Supplementary Note: Serial Substitutions in a 75-Residue Minibinder Against a Thioesterase

The target is a thioesterase; the sequence shown may be one domain of it.

Target sequence: MSDAKSHHDNYVLRLYHKLKSKPLGGWLFSRALAAKAPYFKTVGATITALEPNRCECIIKKRRAVENHIGTMHVIAICNGLELSMGVMAEASIPKHLRWIPKGMSLDYTAKAGSDIRCVARVKPEDWKPGDLDVEVVAYDDQDIEVVRGRIRLWVSEKPARAKAA

Starting binder sequence: DVKEEIAKLIKKYAKKLEEASDSEDPKKASFSVLIDMLEELIPFFFWVVEDEDDEEEIEYILNVIDALLDLVFNQ

A model of the two together, with the target as the first chain:
Amino acid sequence: MSDAKSHHDNYVLRLYHKLKSKPLGGWLFSRALAAKAPYFKTVGATITALEPNRCECIIKKRRAVENHIGTMHVIAICNGLELSMGVMAEASIPKHLRWIPKGMSLDYTAKAGSDIRCVARVKPEDWKPGDLDVEVVAYDDQDIEVVRGRIRLWVSEKPARAKAA
Amino acid sequence: DVKEEIAKLIKKYAKKLEEASDSEDPKKASFSVLIDMLEELIPFFFWVVEDEDDEEEIEYILNVIDALLDLVFNQ
């Protein structure tokens, strides 16, 4: 009951659903994210799924994101995982909480020879002050796991609003 | 403030729409201008949601985005 109301009121998730229902909406959402957070422009990832506590993006394999042997550069994949985590967090975090990233720990488990699908997820009960580990996994086009790990967040309560005016 | 920034953005793109109406292909030019407006407005929305707790301002931007989406995709 309360969980449904919490993420139903999330403004980022509401915007995603408005855009997703329109032609080019998913592309527009992803371009707008890159404009707000420019370092995500590097890999050109597109958000392909967003729901409470879960986000997916796709990174198309192309020269700009490849290493010298023609597989996708692991740093490009890390960028897609961090993007998926950040969008998931903004679309899922309870209103009274805020987050900042603390670190990332990843294992490279297979060659990245195709387009890569990045997934970030968290259990809804883990939204509480303190350390929060976001599970992240990247898959190739055969659904073979190529990267797995976690992104650790520091979650805290928002400060009381200052009465400036 | 949020409403002042939105007013600036509306004025900027209203001028661009007037220019588009004088172009050789006014419908194509106007569609492009409205898409450009959305591409500027949506990142501003993300900034406001991240930095603001004022639900009235957030809802205001969402309503502007809704109106723009209707203009772009229902025409």
């Amino acid at each position: 009951m309360s969980d449904a109301k919490s993420h139903h009121d999330n403004y980022v998730l509401r915007l995603y659903h408005k855009l997703k229902s329109k032609p080019l909406g998913g592309w527009l959402f992803s371009r707008a994210l890159a404009a707000k957070a420019p370092y995500f422009k590097t890999v050109g990832a597109t958000i392909t799924a967003l729901e409470p506590n879960r986000c997916e993006c796709i990174i198309k394999k192309r020269r700009a994101v490849e290493n010298h042997i023609g597989t996708m550069h692991v740093i490009a994949i890390c960028n897609g995982l961090e993007l998926s985590m950040g969008v998931m967090a903004e679309a899922s975090i309870p209103k009274h909480l805020r987050w900042i990233p603390k670190g990332m720990s990843l294992d490279y488990t297979a060659k990245a020879g195709s387009d890569i699908r990045c997934v970030a997820r968290v259990k809804p009960e883990d939204w509480k002050p303190g350390d929060l580990d976001v599970e992240v996994v990247a898959y190739d086009d055969q659904d073979i796991e190529v990267v797995r790990g976690r992104i650790r967040l520091w979650v805290s309560e928002k400060p009381a609003r200052a009465k400036a005016a | 403030d949020v409403k002042e920034e939105i007013a600036k953005l509306i004025k900027k793109y209203a001028k661009k729409l007037e220019e588009a109406s004088d172009s050789e292909d006014p419908k194509k030019a106007s569609f492009s201008v409205l898409i450009d407006m959305l591409e500027e407005l949506i990142p501003f929305f993300f900034w406001v949601v991240e930095d603001e707790d004022d639900e009235e301002e957030i809802e205001y931007i969402l309503n502007v985005i809704d109106a723009l989406l209707d203009l772009v995709f229902n025409q």

Every structure and every effect on binding described here is computed, not measured.

The opening round makes a single substitution, I to T at position 58. In the starting design, binder I58 sits on helix 3 and rests against target Y11. The change is predicted to be deleterious, so the incumbent stays. The model does not place T58 with any confidence. A likely reason is that threonine is smaller and more polar than isoleucine, and so a poorer partner for the aromatic ring of Y11.

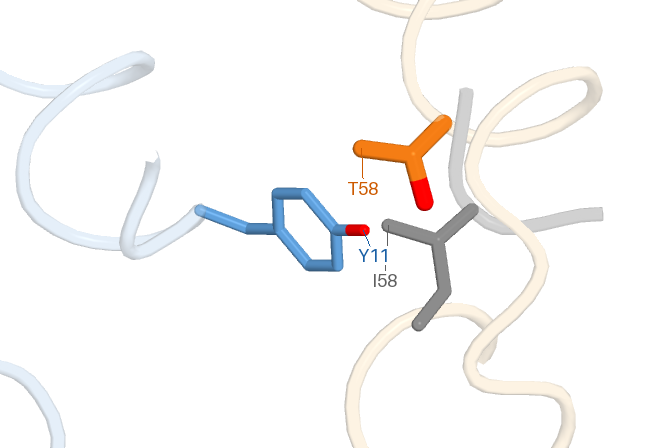
Close-up of I to T at position 58, with the old side chain in gray, the new one in orange and target residue Y11 in blue. Each close-up shows one of several predicted models, with close polar atoms joined by dashes; the text goes by what most predictions agree on, which may be fewer bonds.

The next round tests E to D at position 39, on helix 2, where the binder's glutamate forms a salt bridge with target R31. The substitution is predicted to be neutral and is not carried forward. D39 keeps the salt bridge, though binder L38 loses its contact with target L28. Aspartate carries the same charge on a shorter side chain, which probably explains why so little changes.

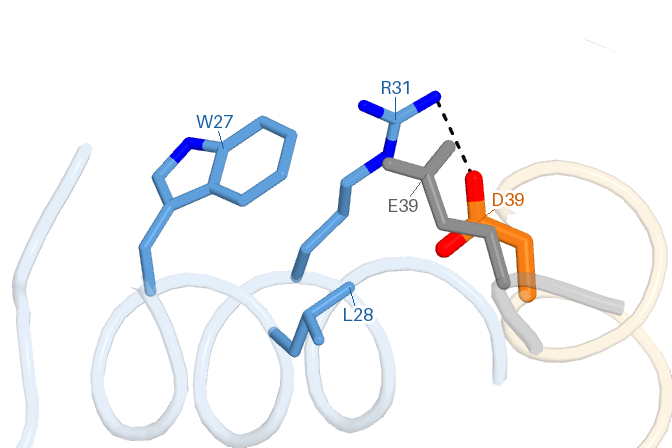
Close-up of E to D at position 39, with target residues W27, L28 and R31.

Position 69, on helix 3, then changes from L to Q. The leucine lies against target K18 and L19. This too is predicted to be neutral, and the incumbent is retained. The side chain of Q69 hydrogen-bonds to the backbone of target L19 and touches L19 and K22. The new polar contact may offset the apolar surface given up.

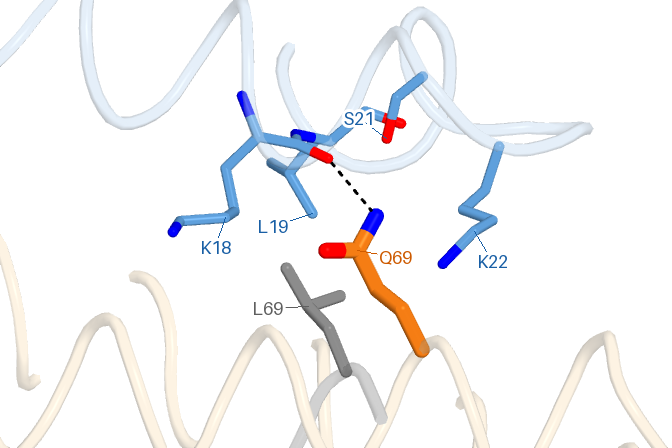
Close-up of L to Q at position 69, with target residues K18, L19, S21 and K22.

Three substitutions arrive together in the following round: D to E at position 53, L to K at position 62 and L to V at position 69. Binder D53, in a loop, pairs with target K158 and R161 and also hydrogen-bonds to R161 through its own backbone. On helix 3, L62 contacts target Y11, L15 and K18, while L69 contacts K18 and L19. The combination is predicted to be strongly deleterious and is dropped. None of the three new side chains is confidently placed. K62 would put a positive charge near target K18, a plausible source of repulsion, but the round cannot separate the three effects.

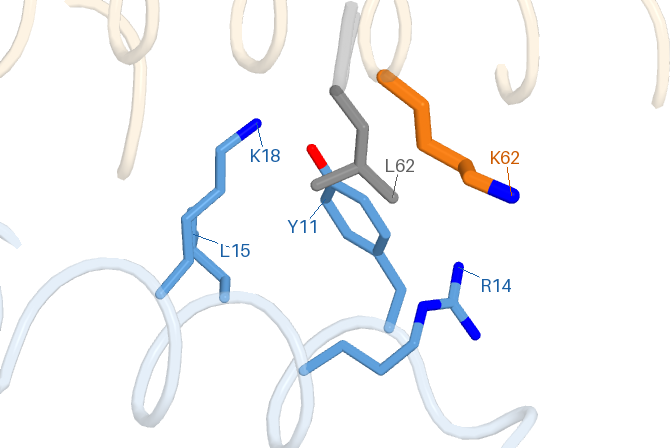
Close-up of L to K at position 62, with target residues Y11, R14, L15 and K18.

Position 62 is next changed alone, from L to V, starting again from the leucine that touches Y11, L15 and K18. The prediction is deleterious, and the incumbent stands. V62 reaches only K18, although binder F45 gains a contact with target V12. The shorter side chain probably cannot cover the same apolar surface.

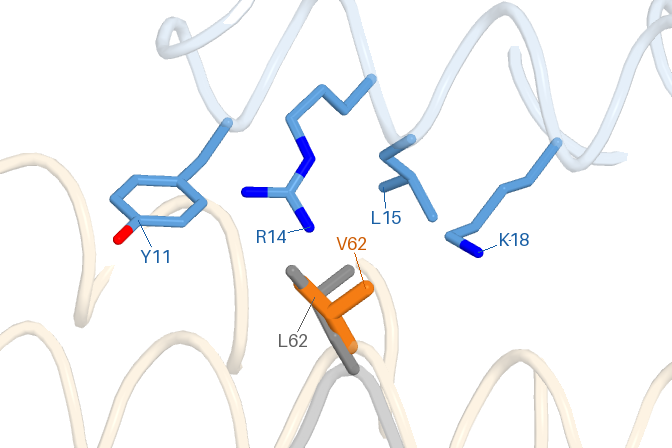
Close-up of L to V at position 62, with target residues Y11, R14, L15 and K18.

Another round returns to position 39, now with E to I. The outgoing glutamate holds the salt bridge with target R31. This substitution is predicted to be beneficial, and the design carrying I39 becomes the incumbent. I39 lies against target W27 and R31. An uncharged side chain seems to suit this spot beside a tryptophan at least as well as an acid does, despite the lost salt bridge.

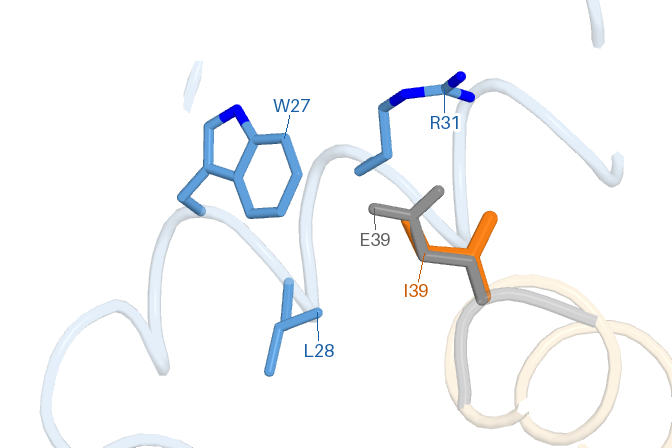
Close-up of E to I at position 39, with target residues W27, L28 and R31.

At position 50, on helix 2, E is replaced by D. The glutamate forms a salt bridge with target K36 but also sits near the like-charged target E90. The effect is predicted to be neutral, and E50 is kept. D50 has the same favorable and unfavorable neighbors, as might be expected when the charge is unchanged.

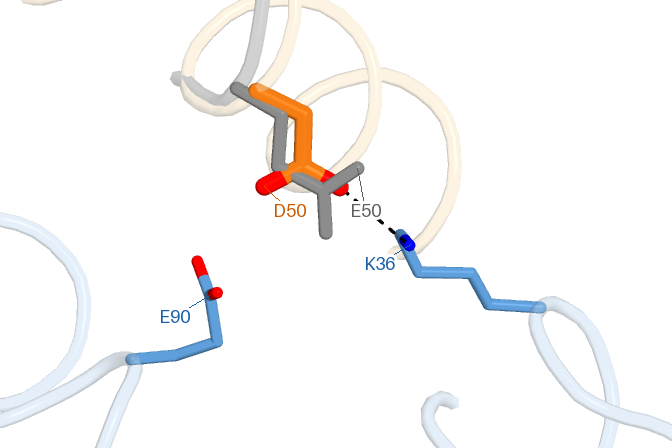
Close-up of E to D at position 50, with target residues K36 and E90.

The following round changes P to A at position 43, on helix 2, where the proline touches target A32, A35 and K36. The substitution is predicted to be strongly beneficial, and A43 is carried forward. Yet A43 touches only A32, with F45 gaining V12, so the contacts do not account for the size of the gain. The reason may lie within the binder: proline lacks the backbone N-H that helices use for hydrogen bonding, and alanine has it.

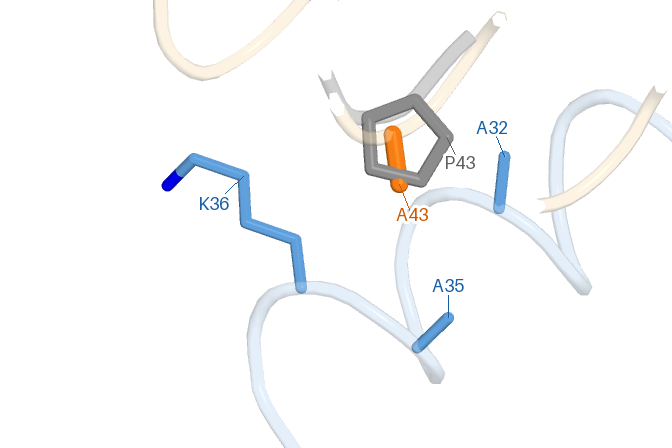
Close-up of P to A at position 43, with target residues A32, A35 and K36.

A triple change follows: E to R at position 52, E to D at position 59 and F to A at position 73. Loop residue E52 has no lasting contact with the target. On helix 3, E59 touches Y11 and pairs with R14, and F73 covers K22, P23 and L28. Together the substitutions are predicted to be deleterious, and the incumbent remains. R52 pairs with target E90 but lies near the like-charged K158; D59 has only marginal contact with Y11 and R14, and A73 has none that lasts. Losing the large ring at position 73 may contribute, but no single change can be blamed.

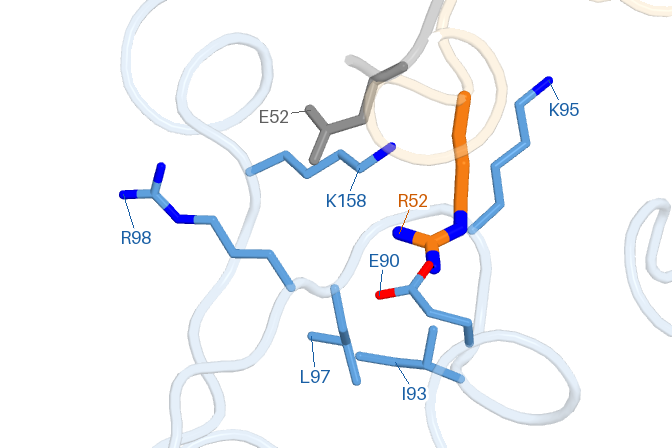
Close-up of E to R at position 52, with target residues E90, I93, K95, L97, R98 and K158.

In the next round, Y becomes W at position 13, L becomes Q at position 69 and F becomes Y at position 73. Y13, on helix 1, makes no steady target contact; L69 touches K18, L19 and K22, and F73 touches K22, P23 and L28. The set is predicted to be strongly deleterious and is discarded. W13 still lacks a steady contact, Q69 keeps L19 and K22, and Y73 hydrogen-bonds to the backbone of P23 while losing L28. Since L to Q at position 69 was neutral alone in an earlier background, suspicion falls on the other two changes or on the combination, but the contacts do not settle it.

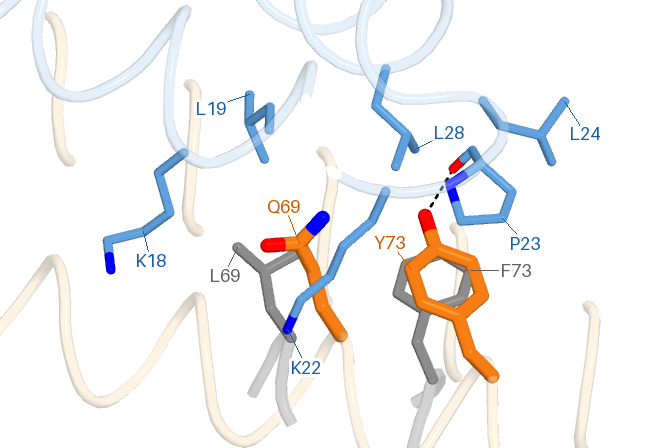
Close-up of F to Y at position 73 and L to Q at position 69, with target residues K18, L19, K22, P23, L24 and L28.

Position 39 is revisited with I to T. I39 now touches target W27, L28 and R31. The outcome is predicted to be neutral, so isoleucine stays. T39 hydrogen-bonds to R31 and contacts R31 and A32. Direct contact with W27 therefore seems dispensable; a small polar side chain can apparently compensate by engaging R31.

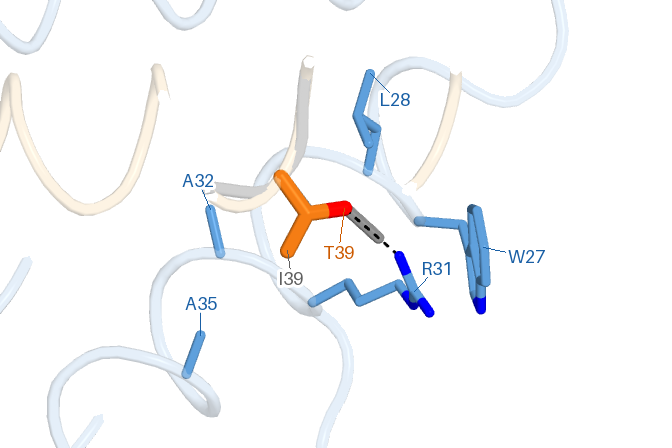
Close-up of I to T at position 39, with target residues W27, L28, R31, A32 and A35.

The substitution now is F to V at position 46, on helix 2. The phenylalanine spans target L15, F29, A32, L33 and K36. Its replacement is predicted to be deleterious and is not kept. V46 touches only K36, probably because it is too small to fill the space the ring occupied.

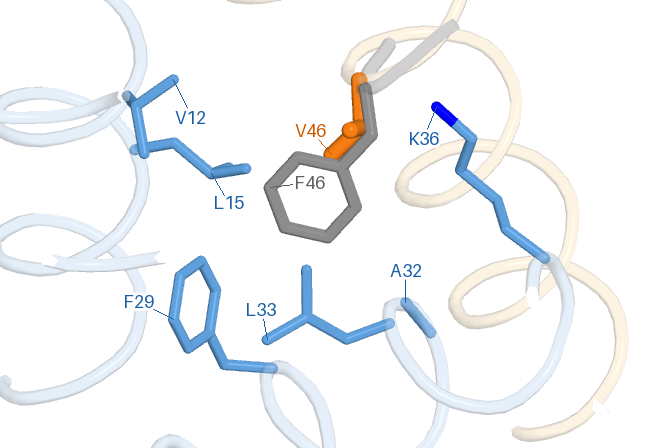
Close-up of F to V at position 46, with target residues V12, L15, F29, A32, L33 and K36.

Three helix 3 positions change at once in the round that follows: I to L at 58, D to E at 66 and L to Q at 69. I58 touches target Y11, D66 pairs with K18, and L69 touches K18, L19 and K22. The combination is predicted to be beneficial and becomes the incumbent. L58 keeps Y11, E66 keeps the salt bridge, and the Q69 side chain hydrogen-bonds to the backbone of L19. All three changes preserve the main local interactions, but which of them produces the gain is not resolved.

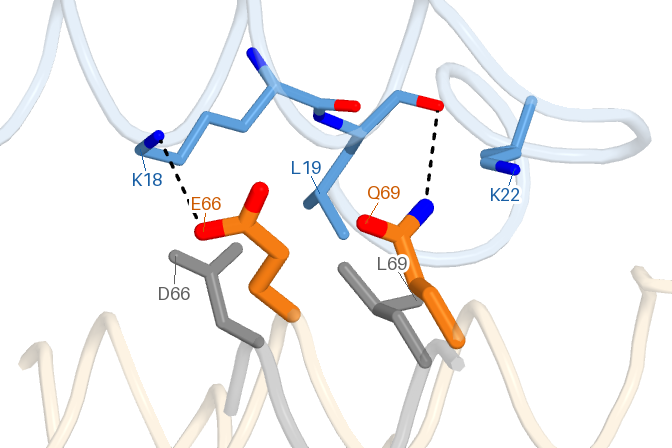
Close-up of L to Q at position 69 and D to E at position 66, with target residues K18, L19 and K22.

Position 46 is tried again, this time F to L, with the phenylalanine still covering L15, F29, A32, L33 and K36. The change is predicted to be neutral, and F46 remains. L46 gives up only F29 among those contacts. Side-chain reach thus appears to matter more here than aromaticity.

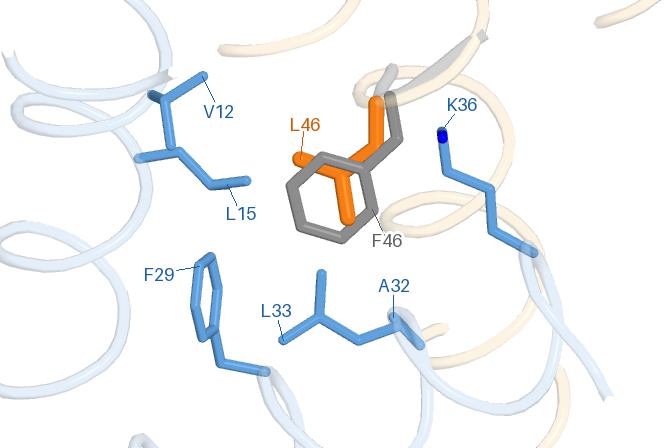
Close-up of F to L at position 46, with target residues V12, L15, F29, A32, L33 and K36.

Another triple combines S to A at position 23, V to G at position 49 and F to Y at position 73. Loop residue S23 has no steady target contact, V49 on helix 2 only grazes Y11 and V12, and F73 covers K22, P23, L24 and L28. The prediction is strongly deleterious, and the incumbent holds. A23 still makes no steady contact, G49 grazes Y11 alone, and Y73 keeps K22 and P23, with a hydrogen bond to the backbone of P23. Binder L58 and E55 also lose Y11. Glycine may loosen helix 2, but the cause is not isolated.

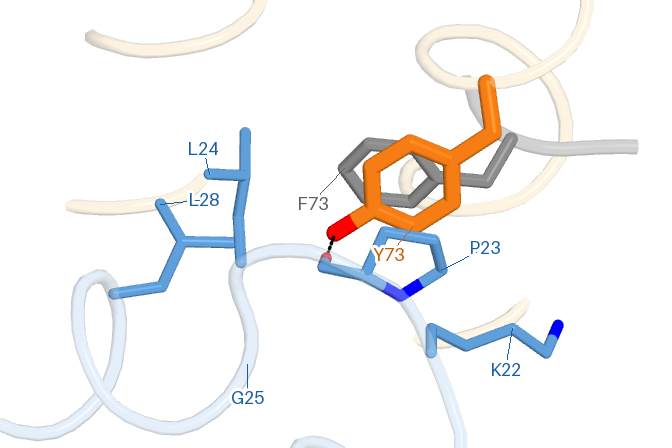
Close-up of F to Y at position 73, with target residues K22, P23, L24, G25 and L28.

L to I at position 17 follows, on helix 1, where the leucine has no steady contact with the target. It is predicted to be neutral and is not adopted. I17 makes no steady contact either, and the two side chains are similar in size and polarity.

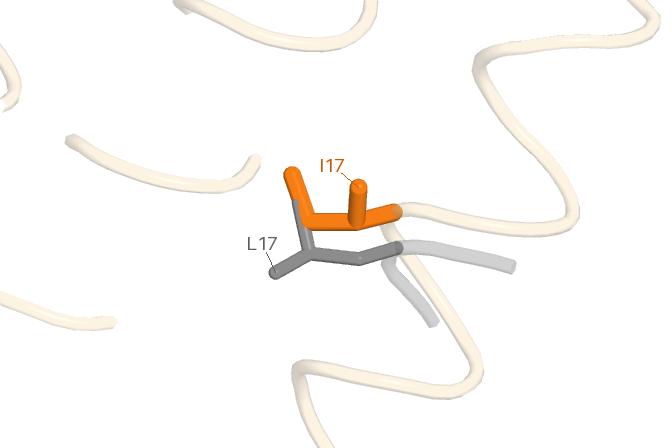
Close-up of L to I at position 17, where no target residue is close enough to be drawn.

The next combination is I to S at position 42, V to G at position 49 and F to Y at position 73. On helix 2, I42 touches target L19, L28 and A32 and V49 grazes Y11 and V12; F73 again covers K22, P23, L24 and L28. Together they are predicted to be neutral, leaving the incumbent in place. S42 touches L15 instead, G49 grazes Y11, and Y73 repeats its hydrogen bond to the backbone of P23. The G49 and Y73 pair is evidently tolerable in this company, so it need not explain the earlier loss with A23. The contacts do not show what offsets the apolar surface lost at position 42.

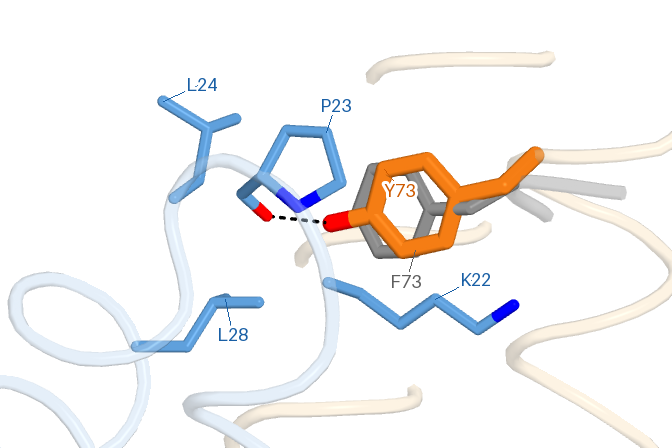
Close-up of F to Y at position 73, with target residues K22, P23, L24 and L28.

A further round joins A to M at position 43, E to Q at position 52 and E to F at position 59. A43 grazes target A32 and A35, E52 has no steady contact, and E59 pairs with R14 while touching and hydrogen-bonding to Y11. The trio is predicted to be deleterious and is rejected. M43 reaches A35 and K36, and Q52 gains a hydrogen bond from its backbone to R161, but F59 only grazes Y11 and R14. Removing the negative charge opposite R14 is a plausible cost, though not an isolated one.

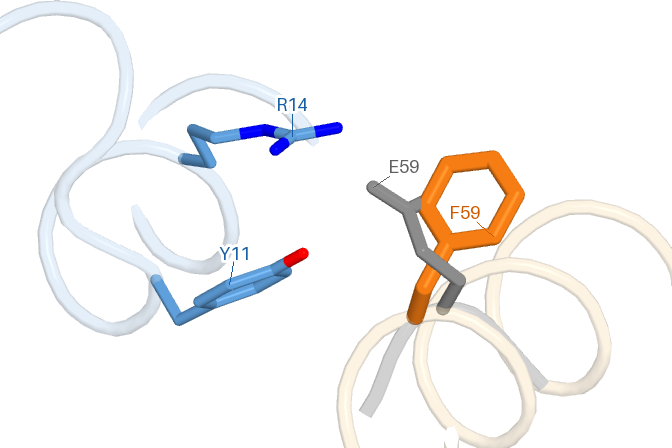
Close-up of E to F at position 59, with target residues Y11 and R14.

That was the last round. The overall best is the incumbent carrying I39, A43, L58, E66 and Q69, predicted to be strongly beneficial relative to the start.

Final binder sequence: DVKEEIAKLIKKYAKKLEEASDSEDPKKASFSVLIDMLIELIAFFFWVVEDEDDEEELEYILNVIEALQDLVFNQ

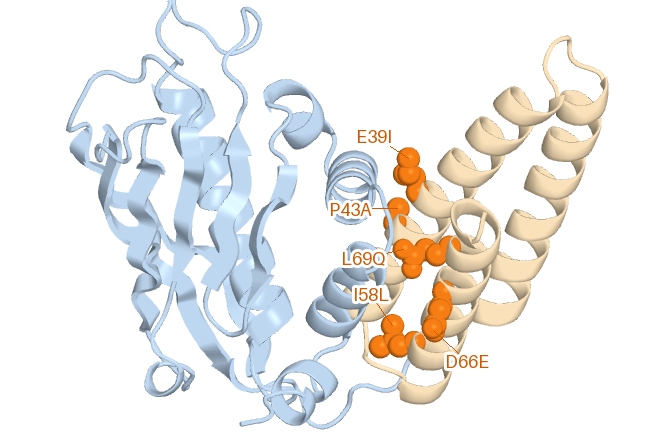
The whole final complex, with the target in pale blue, the binder in pale orange and the side chains that differ from the start as orange spheres.

For this target, the predictions favor a two-helix surface that pairs an apolar core with an acidic rim. On helix 2, binder I35, L38, I42, F45 and F46 meet target residues including L15, L28, A32 and L33. Position 46 needs a large apolar side chain: F and L fare alike, while V is too short. Position 39 accepts I or T, and an acid is not required. Position 43 favors alanine over proline; methionine was tried only within a losing combination.

On helix 3, the predictions favor leucine at 62 over valine, and an apolar side chain at 58, where threonine fares worse. Position 69 tolerates L or Q. An aromatic at 73 covers K22 and P23; tyrosine's record is mixed, and alanine appeared only in a losing combination.

Around this core, acids suit the target's basic residues: E50 faces K36, E55 faces K95, E59 faces R14, E66 faces K18 and D70 faces K22. Aspartate serves as well as glutamate at 50. The predictions advise against shortening the apolar side chains at 46 and 62 and, less certainly, against placing lysine at 62 or altering E59. Positions without target contact, such as 13 and 23, also deserve caution, since changes there appeared in strongly deleterious combinations that the contacts do not explain.